# Designing a minibinder for a pentapeptide repeat protein

The target is a pentapeptide repeat protein from Bacillota, possibly a single domain of it.

Target sequence: MWKLFCNELRDFTLSGNYSFDGAKNIEVHNAKLLSKDAFWNCENVTVYDSLIIGEYLGWNSKNVRFVNCTIDSLQGMCYMDNVELENCKLLNTTLAFEYSTVKADIVSTIDSITNPYEGMIRAEEIKEIIFEEAYVDPAKTKIETREVLA

Starting minibinder: PEKKVKYILGDNEFILTFPNLDITKVSFEDDEDGKLTNLIIEDDDTIIYVPFPPYKNTKAELL

Co-folded model of the target and the binder:
């Protein structure tokens, strides 16, 4: 019985690099994470209603979902197999999603995205979209915005 | 007064705060299969597990 509740952490602040490295099958609720390299090498992680600040969020992780989160992460959410964002706000997040499979519903501007492998990215605006066709097929990623790119 | 948990995993240092808990104890243990290390955080009524892979040089203390 205790093990079922051990997969849930809520109402906390954590600072420190490499937080949750290698974590599996956890839920996080209402957290403030101040951490470079948060959630590296993870599997089956869902984060709700949280503020996440720190570069390189989520690298090398599988099945990660952010719901109602605010994320500030240089080169965030790269190298991920199935990252999902629902109703998330991205701040100062550049070169995002590189080599990731992604499904994102973002209610803010994204500063830039780079070389997503496949999926869908919806945002209010994306200031810079980078595809290097030697490495990825741009046709595999559907991009939708509410504002016209400048 | 709000207590902070400082813990160390290898070369990494963390400060962890649960503002709604009056934390009384912190400790470490391996999980049931020994594949993870758990930081255990307790107040009078609650036990919280913070899992991570095994590390050498683990420490934790209430501040």
């Amino acid at each position: 019985m205790w093990k079922l509740f051990c997969n849930e952490l809520r109402d906390f602040t954590l600072s420190g690099n490499y937080s949750f490295d290698g974590a599996k099958n956890i839920e996080v609720h209402n957290a403030k994470l101040l951490s470079k390299d948060a959630f590296w090498n993870c599997e089956n992680v869902t984060v709700y209603d949280s503020l996440i600040i720190g570069e390189y969020l989520g690298w090398n992780s599988k099945n990660v979902r952010f719901v109602n989160c605010t994320i500030d992460s240089l080169q965030g959410m790269c190298y991920m197999d199935n990252v999902e964002l629902e109703n998330c706000k991205l701040l100062n997040t550049t070169l995002a999603f590189e080599y990731s499979t992604v499904k994102a519903d973002i209610v803010s501007t994204i500063d830039s995205i780079t070389n997503p492998y496949e999926g869908m990215i919806r945002a209010e605006e994306i200031k810079e979209i980078i595809f290097e066709e030697a490495y990825v097929d741009p046709a595999k990623t559907k991009i939708e915005t509410r504002e016209v790119l400048a | 007064p709000e207590k902070k948990v400082k813990y160390i995993l290898g070369d990494n240092e963390f400060i962890l705060t649960f503002p709604n808990l009056d934390i009384t104890k912190v400790s470490f243990e391996d999980d049931e299969d020994g594949k993870l290390t758990n930081l255990i955080i307790e107040d009078d009524d609650t036990i919280i597990y913070v899992p991570f892979p095994p590390y050498k040089n683990t420490k934790a203390e209430l501040l």

Every structure and effect described here is computed rather than measured, and each outcome comes from comparing predicted interfaces.

## The second strand and the binder's periphery

What does L16I/F18M/N20F do to the starting design, which serves as the template until another design outperforms it? It is predicted to diminish binding sharply. In the template, the binder's Leu16 lies against the target's Phe12 and Leu14, its Phe18 also meets Phe12, and its Asn20 grazes the target's Asp11. The mutant has no reliable placement on the target. Reshaping the hydrophobic pair may spoil the fit, but no single mutation can be blamed.

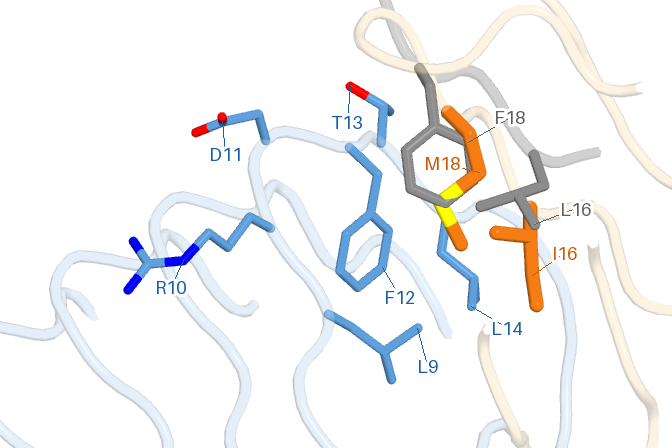
L16I and F18M near the target's Phe12 and Leu14, with old side chains in gray, new ones in orange and target residues in blue. These views use one predicted model apiece and draw its polar contacts as dashes; the text follows the consensus of the predictions, so the two can differ.

How does E13V, on the binder's second strand, compare? It scores about level with the template, which stays. Glutamate and valine both just brush the target's Ser15 and Gly16, so the charge seems to matter little here.

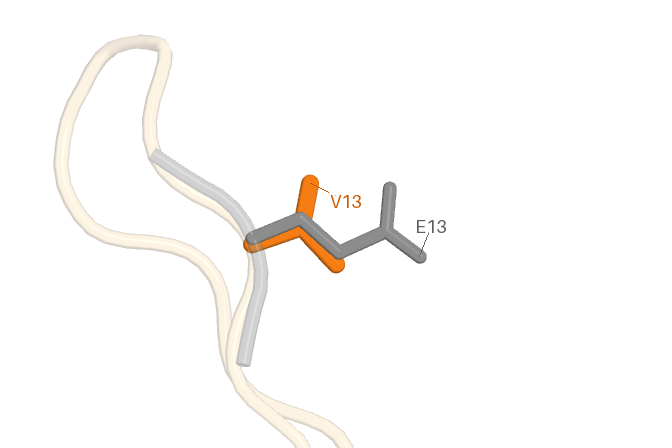
E13V, with no target residue close enough to be drawn.

What about D31L/E32F, at the end of the third strand and in the following loop? The pair is predicted to impair binding severely, and the model no longer settles on a complex. Neither acidic residue holds a steady contact with the target, so lost contacts cannot explain this. Swapping charges for greasy side chains might disturb the binder itself.

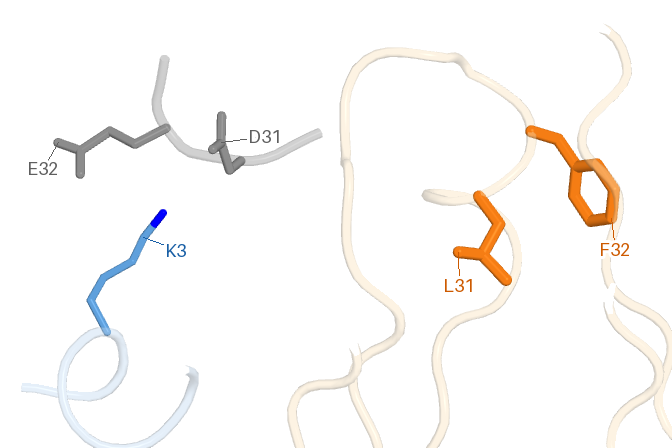
D31L/E32F laid onto the template's pose, with the target's Lys3.

Does P1M, at the binder's amino terminus, make a difference? It scores below the template. Pro1 has no lasting contact with the target, yet the methionine version cannot be placed with confidence. The contacts offer no reason.

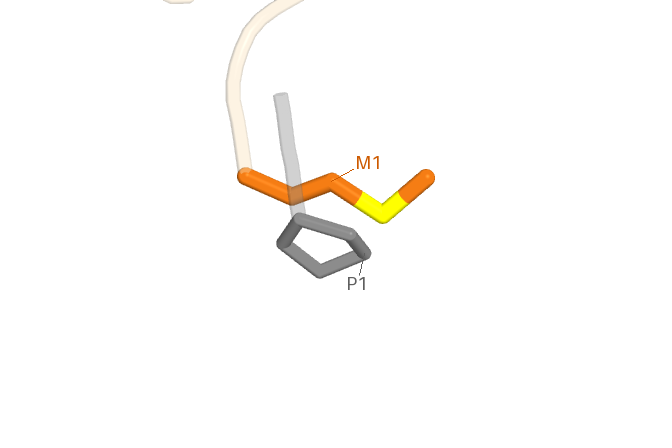
P1M, with no target residue close enough to be drawn.

## Along the binder's sheet

What follows from L36N in the fourth strand? Predicted binding is essentially unchanged, and the template keeps its leucine. Leu36 makes no steady contact, whereas the asparagine hydrogen-bonds to the target's Lys24, and the binder's Pro51 now rests on that lysine too. A new hydrogen bond need not be a net gain, perhaps because water serves such polar groups equally well.

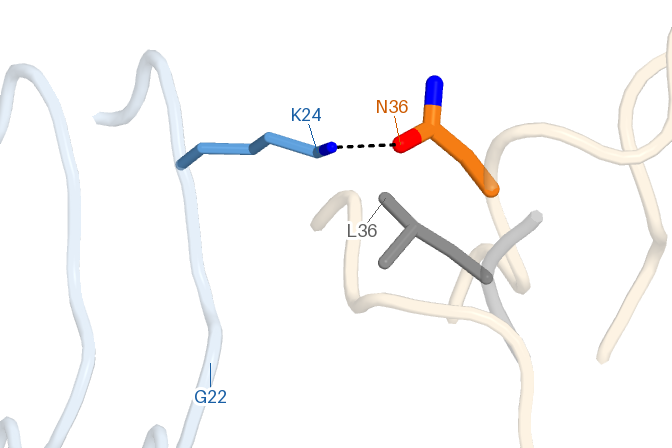
L36N beside the target's Gly22 and Lys24.

And I15Q/V50N, in the second and fifth strands? This design falls far below the template and has no dependable pose. The binder's Ile15 pairs through its backbone with the target's Ser15, while its Val50 sits against the target's Leu9. Glutamine could in principle keep the backbone bond, but asparagine is a poor partner for leucine. Both mutations also remove branched side chains that suit strands, so either could be responsible.

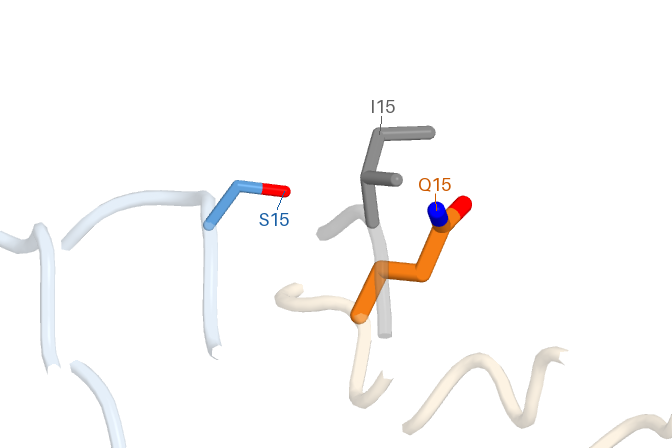
I15Q beside the target's Ser15.

What happens with L16R? A large loss of binding is predicted. The binder's Leu16 nestles against the target's Phe12 and Leu14, and with arginine no credible complex emerges. A long, charged side chain probably cannot be accommodated on this hydrophobic patch. The earlier isoleucine is nonpolar, but it came with other mutations, so its own effect remains unknown.

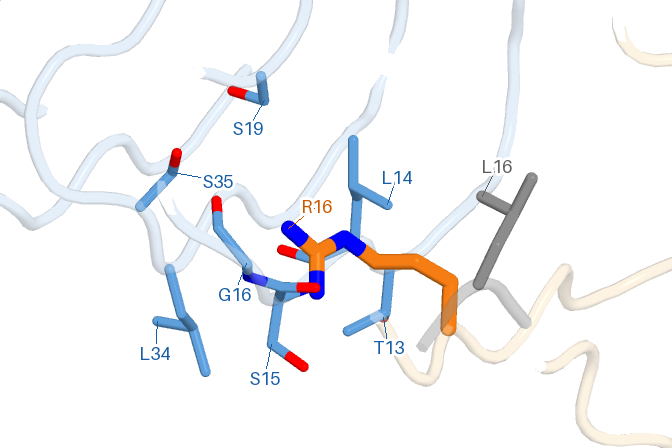
L16R laid onto the template's pose, with target residues including Thr13, Leu14 and Ser19.

How does the fifth strand respond to Y49Q? The design roughly ties with the template and is not kept. The binder's tyrosine skims the target's Cys6 and Leu9, and the glutamine skims Asn7 and Ile26 instead, while the binder's Pro51 gains contact with the target's Lys24. The aromatic ring appears dispensable in this setting.

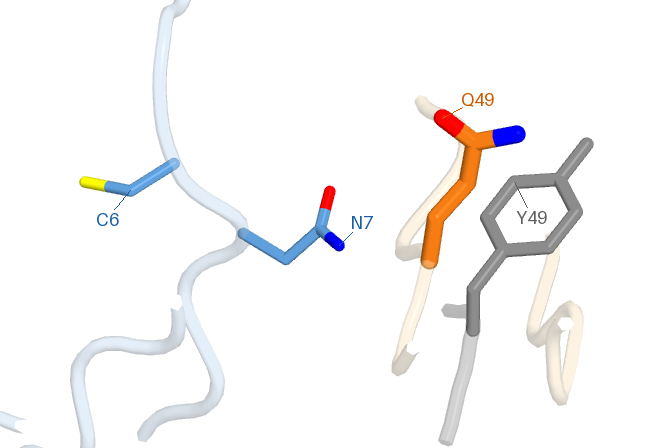
Y49Q near the target's Cys6 and Asn7.

Where does F18I/P51Y land? It scores far below the template, with its position on the target unresolved. The binder's Phe18 had been lying against the target's Phe12, and its Pro51 lightly touching the target's Ala23 and Ile26. Losing an aromatic partner and introducing a bulky ring are both plausible causes. Both designs that replace Phe18 fare badly, though neither isolates it.

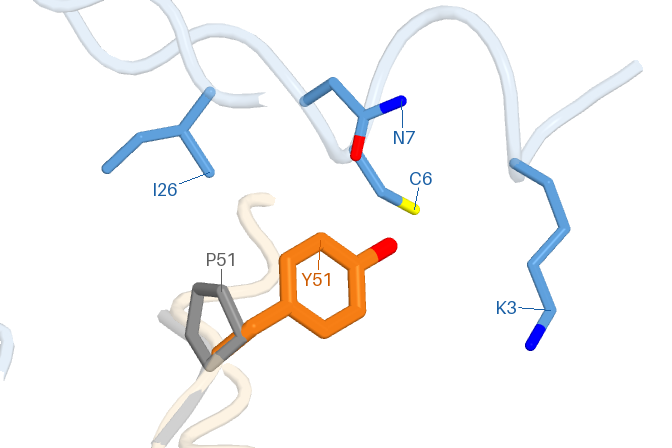
P51Y laid onto the template's pose, with the target's Lys3, Cys6, Asn7 and Ile26.

What is the effect of Y7E in the first strand? It is predicted to diminish binding greatly. The binder's Tyr7 covers the target's Leu14, and the glutamate version finds no convincing pose. A carboxylate beside leucine is likely a poor substitute for a ring, and the tyrosine may also support the binder's own sheet.

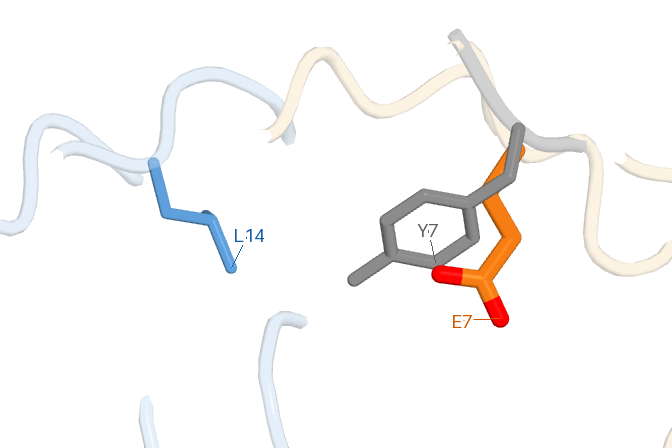
Y7E beside the target's Leu14.

## Facing the target from Asn17 to Lys24

What comes of P53G, in the loop after the fifth strand? It is predicted to improve binding and becomes the new template. The binder's proline rests on the target's Asp21 and Gly22, whereas glycine forms a backbone hydrogen bond with Asp21. Proline has no amide hydrogen and restricts the chain, so glycine plausibly frees the loop to pair with the target's backbone.

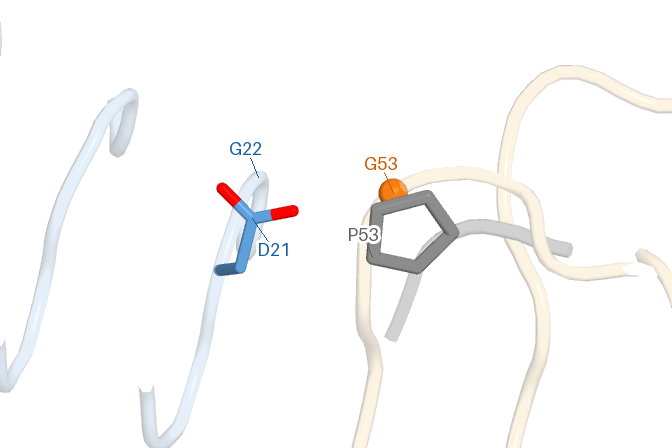
P53G beside the target's Asp21 and Gly22.

What does F14N do in the second strand? This design scores above the template and replaces it. The binder's Phe14 spreads across the target from Leu14 to Ser19. Asparagine keeps the contact with Ser19 and hydrogen-bonds to the backbone of the target's Asn17. Elsewhere, the binder's Gly53 gains a backbone bond with the target's Gly22, and its Tyr7 leaves the target's Leu14. Much of this stretch is polar or exposed backbone, which may suit a small amide better than a broad ring.

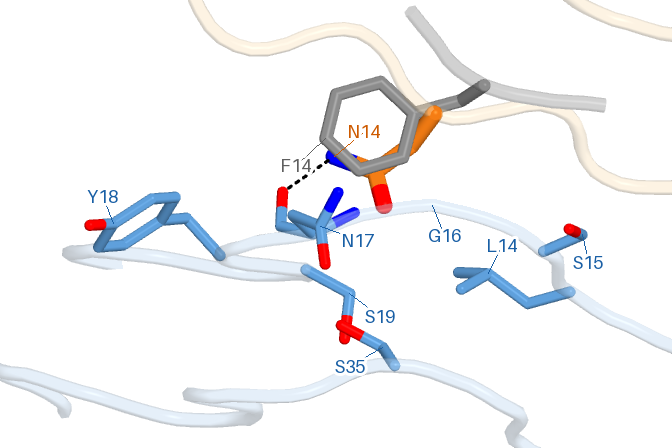
F14N with target residues including Leu14, Asn17, Tyr18 and Ser19.

How about P51L? It is predicted to impair binding, so the proline stays. In the current template, the binder's Pro51 makes a backbone hydrogen bond with the target's Lys24. Leucine keeps that bond and adds side-chain contact with the lysine, so the contacts do not explain the decline. Together with the earlier tyrosine design, this hints that a compact, rigid residue fits better.

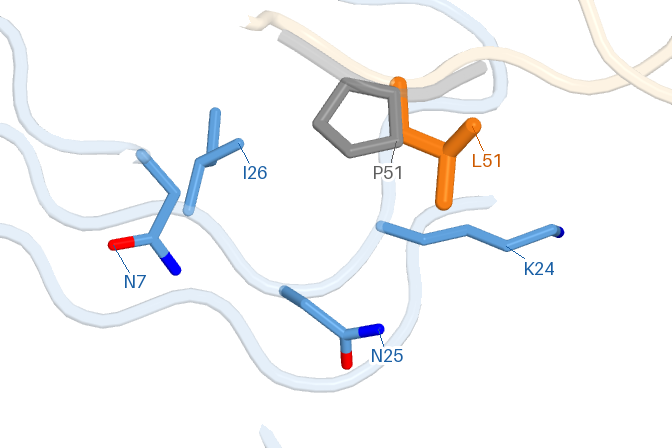
P51L with the target's Asn7, Lys24, Asn25 and Ile26.

## The edges of the interface and beyond

Does Y49M change anything? The prediction hardly moves, and the tyrosine is retained. Binder residue 49 now lies against the target's Phe5 and bonds through its backbone to Cys6, and methionine does both, although the binder's Val50 loses touch with the target's Phe20. As with glutamine, the identity of this side chain seems unimportant.

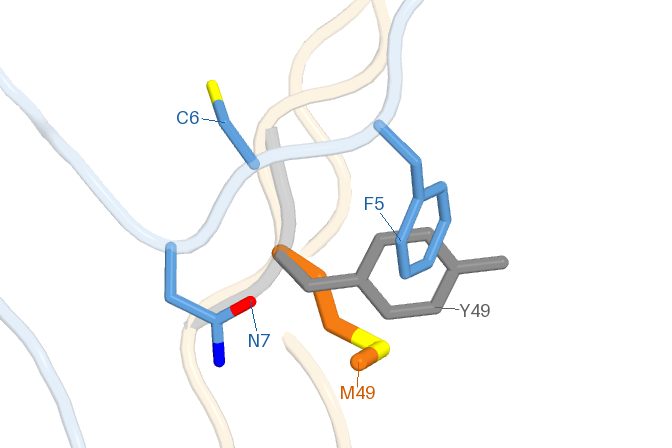
Y49M near the target's Phe5, Cys6 and Asn7.

What results from D11E/N38S, in a loop and the fourth strand? The pair is predicted to boost binding, and both mutations enter the template. Neither position steadily touches the target before or after. Any benefit is presumably indirect and cannot be assigned to either mutation.

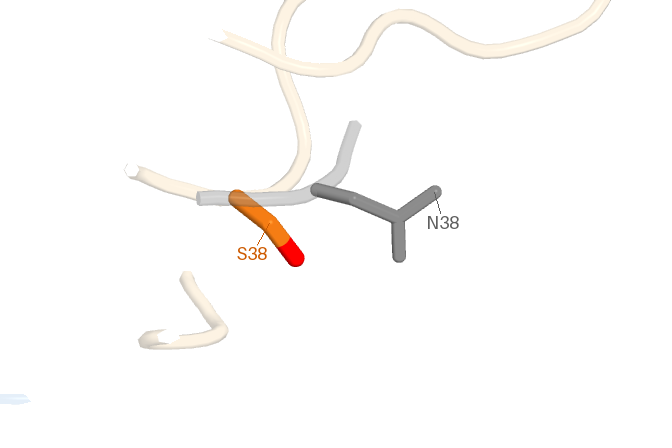
N38S, with no target residue close enough to be drawn.

And T46G, in the fifth strand? It scores about the same as the template and is set aside. Neither threonine nor glycine engages the target there.

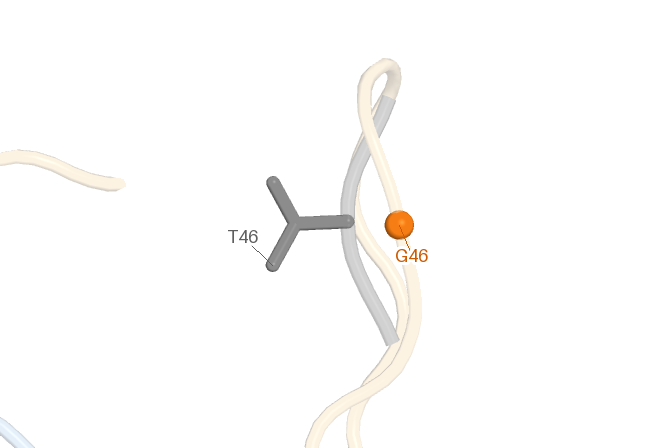
T46G, with no target residue close enough to be drawn.

How does the combination P1G/L36A/T46G fare? It scores above the template, and all three mutations are carried forward. None of these positions has a stable contact with the target, but the binder's Glu13 gains a backbone hydrogen bond with the target's Asn17, extending the strand pairing. Smaller side chains may let the binder settle differently. Since T46G was neutral alone, the gain seems to need at least one of the other mutations.

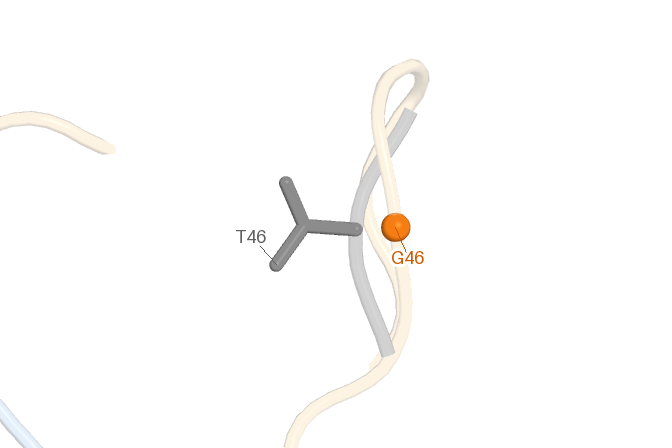
T46G in the P1G/L36A/T46G design, with no target residue close enough to be drawn.

What about N14Q/Y55D? Predicted binding diminishes, and the template stands. The binder's Gln14 keeps asparagine's contacts with the target's Asn17 and Ser19. Its Asp55, however, loses the hydrogen bond that tyrosine made to the target's Asp21, and may repel that aspartate. The binder's Glu13 also loses its backbone bond, while its Tyr49 gains contact with the target's Asn7. Y55D is the more obvious suspect, but the longer glutamine could contribute.

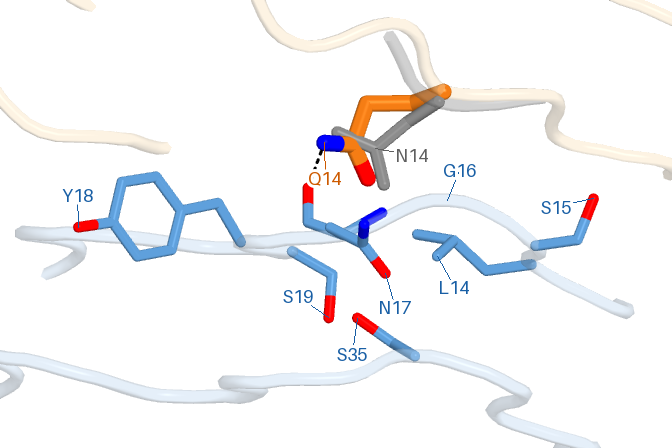
N14Q with target residues including Asn17, Tyr18 and Ser19.

What does P19F do in the loop after the second strand? It scores below the template and is not adopted. The binder's proline only grazes the target's Asp11 and Phe12. Phenylalanine presses against both and forms a backbone bond with Asp11, while the binder's Asn14 gains a hydrogen bond to the target's Ser19. These added contacts do not account for the drop, though proline may help by holding the loop in shape.

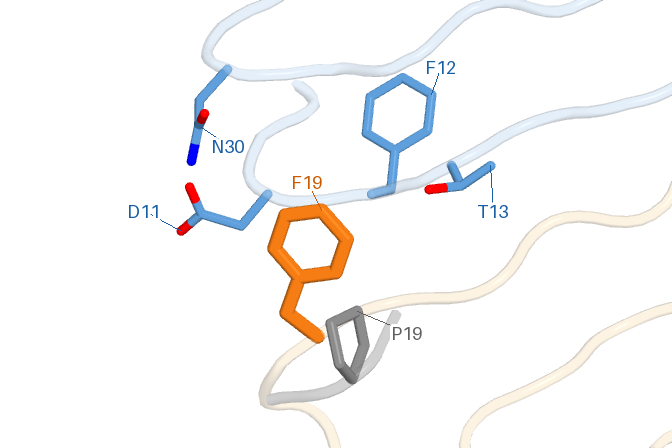
P19F with the target's Asp11, Phe12, Thr13 and Asn30.

## The interface as a whole

The best design carries P1G/D11E/F14N/L36A/N38S/T46G/P53G. It scores far above the starting design, and its interface is predicted with confidence.

Final sequence: GEKKVKYILGENENILTFPNLDITKVSFEDDEDGKATSLIIEDDDGIIYVPFGPYKNTKAELL

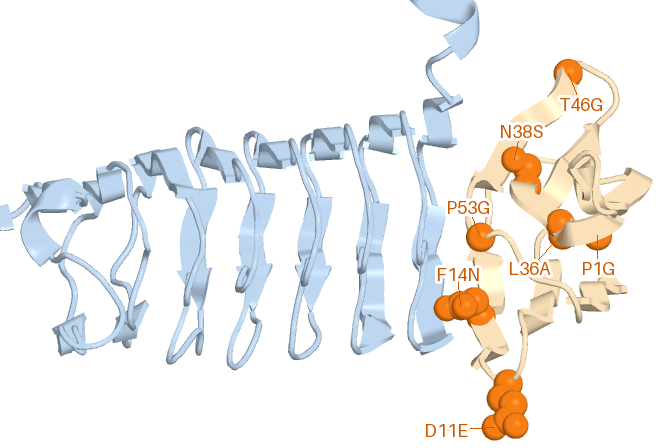
The final complex, with the target in pale blue, the binder in pale orange and the side chains that differ from the start as orange spheres.

What does this target want from a binder? The predictions favor backbone pairing, with the binder's Glu13, Ile15 and Thr17 bonded to the target's Asn17, Ser15 and Thr13. Beside that strand they favor hydrophobic cover: the binder's Leu16 and Phe18 on the target's Phe12, with Leu16 also on Leu14, and its Ile48 and Val50 on the target's Leu9, with Val50 also on Phe20.

At the polar sites, they favor a small amide at binder position 14 and glycine at 53, with Tyr55 retained to hydrogen-bond to the target's Asp21. Proline is preferred over the larger residues tried at binder positions 19 and 51, while positions 13 and 49 tolerate other side chains.

The predictions argue against charge at binder positions 7 and 16 and, less certainly, against an acid at 55, a polar residue at 50 or hydrophobic replacements at 31 and 32. Extra contacts alone do not guarantee better predicted binding, and mutations away from the interface can shift it in either direction.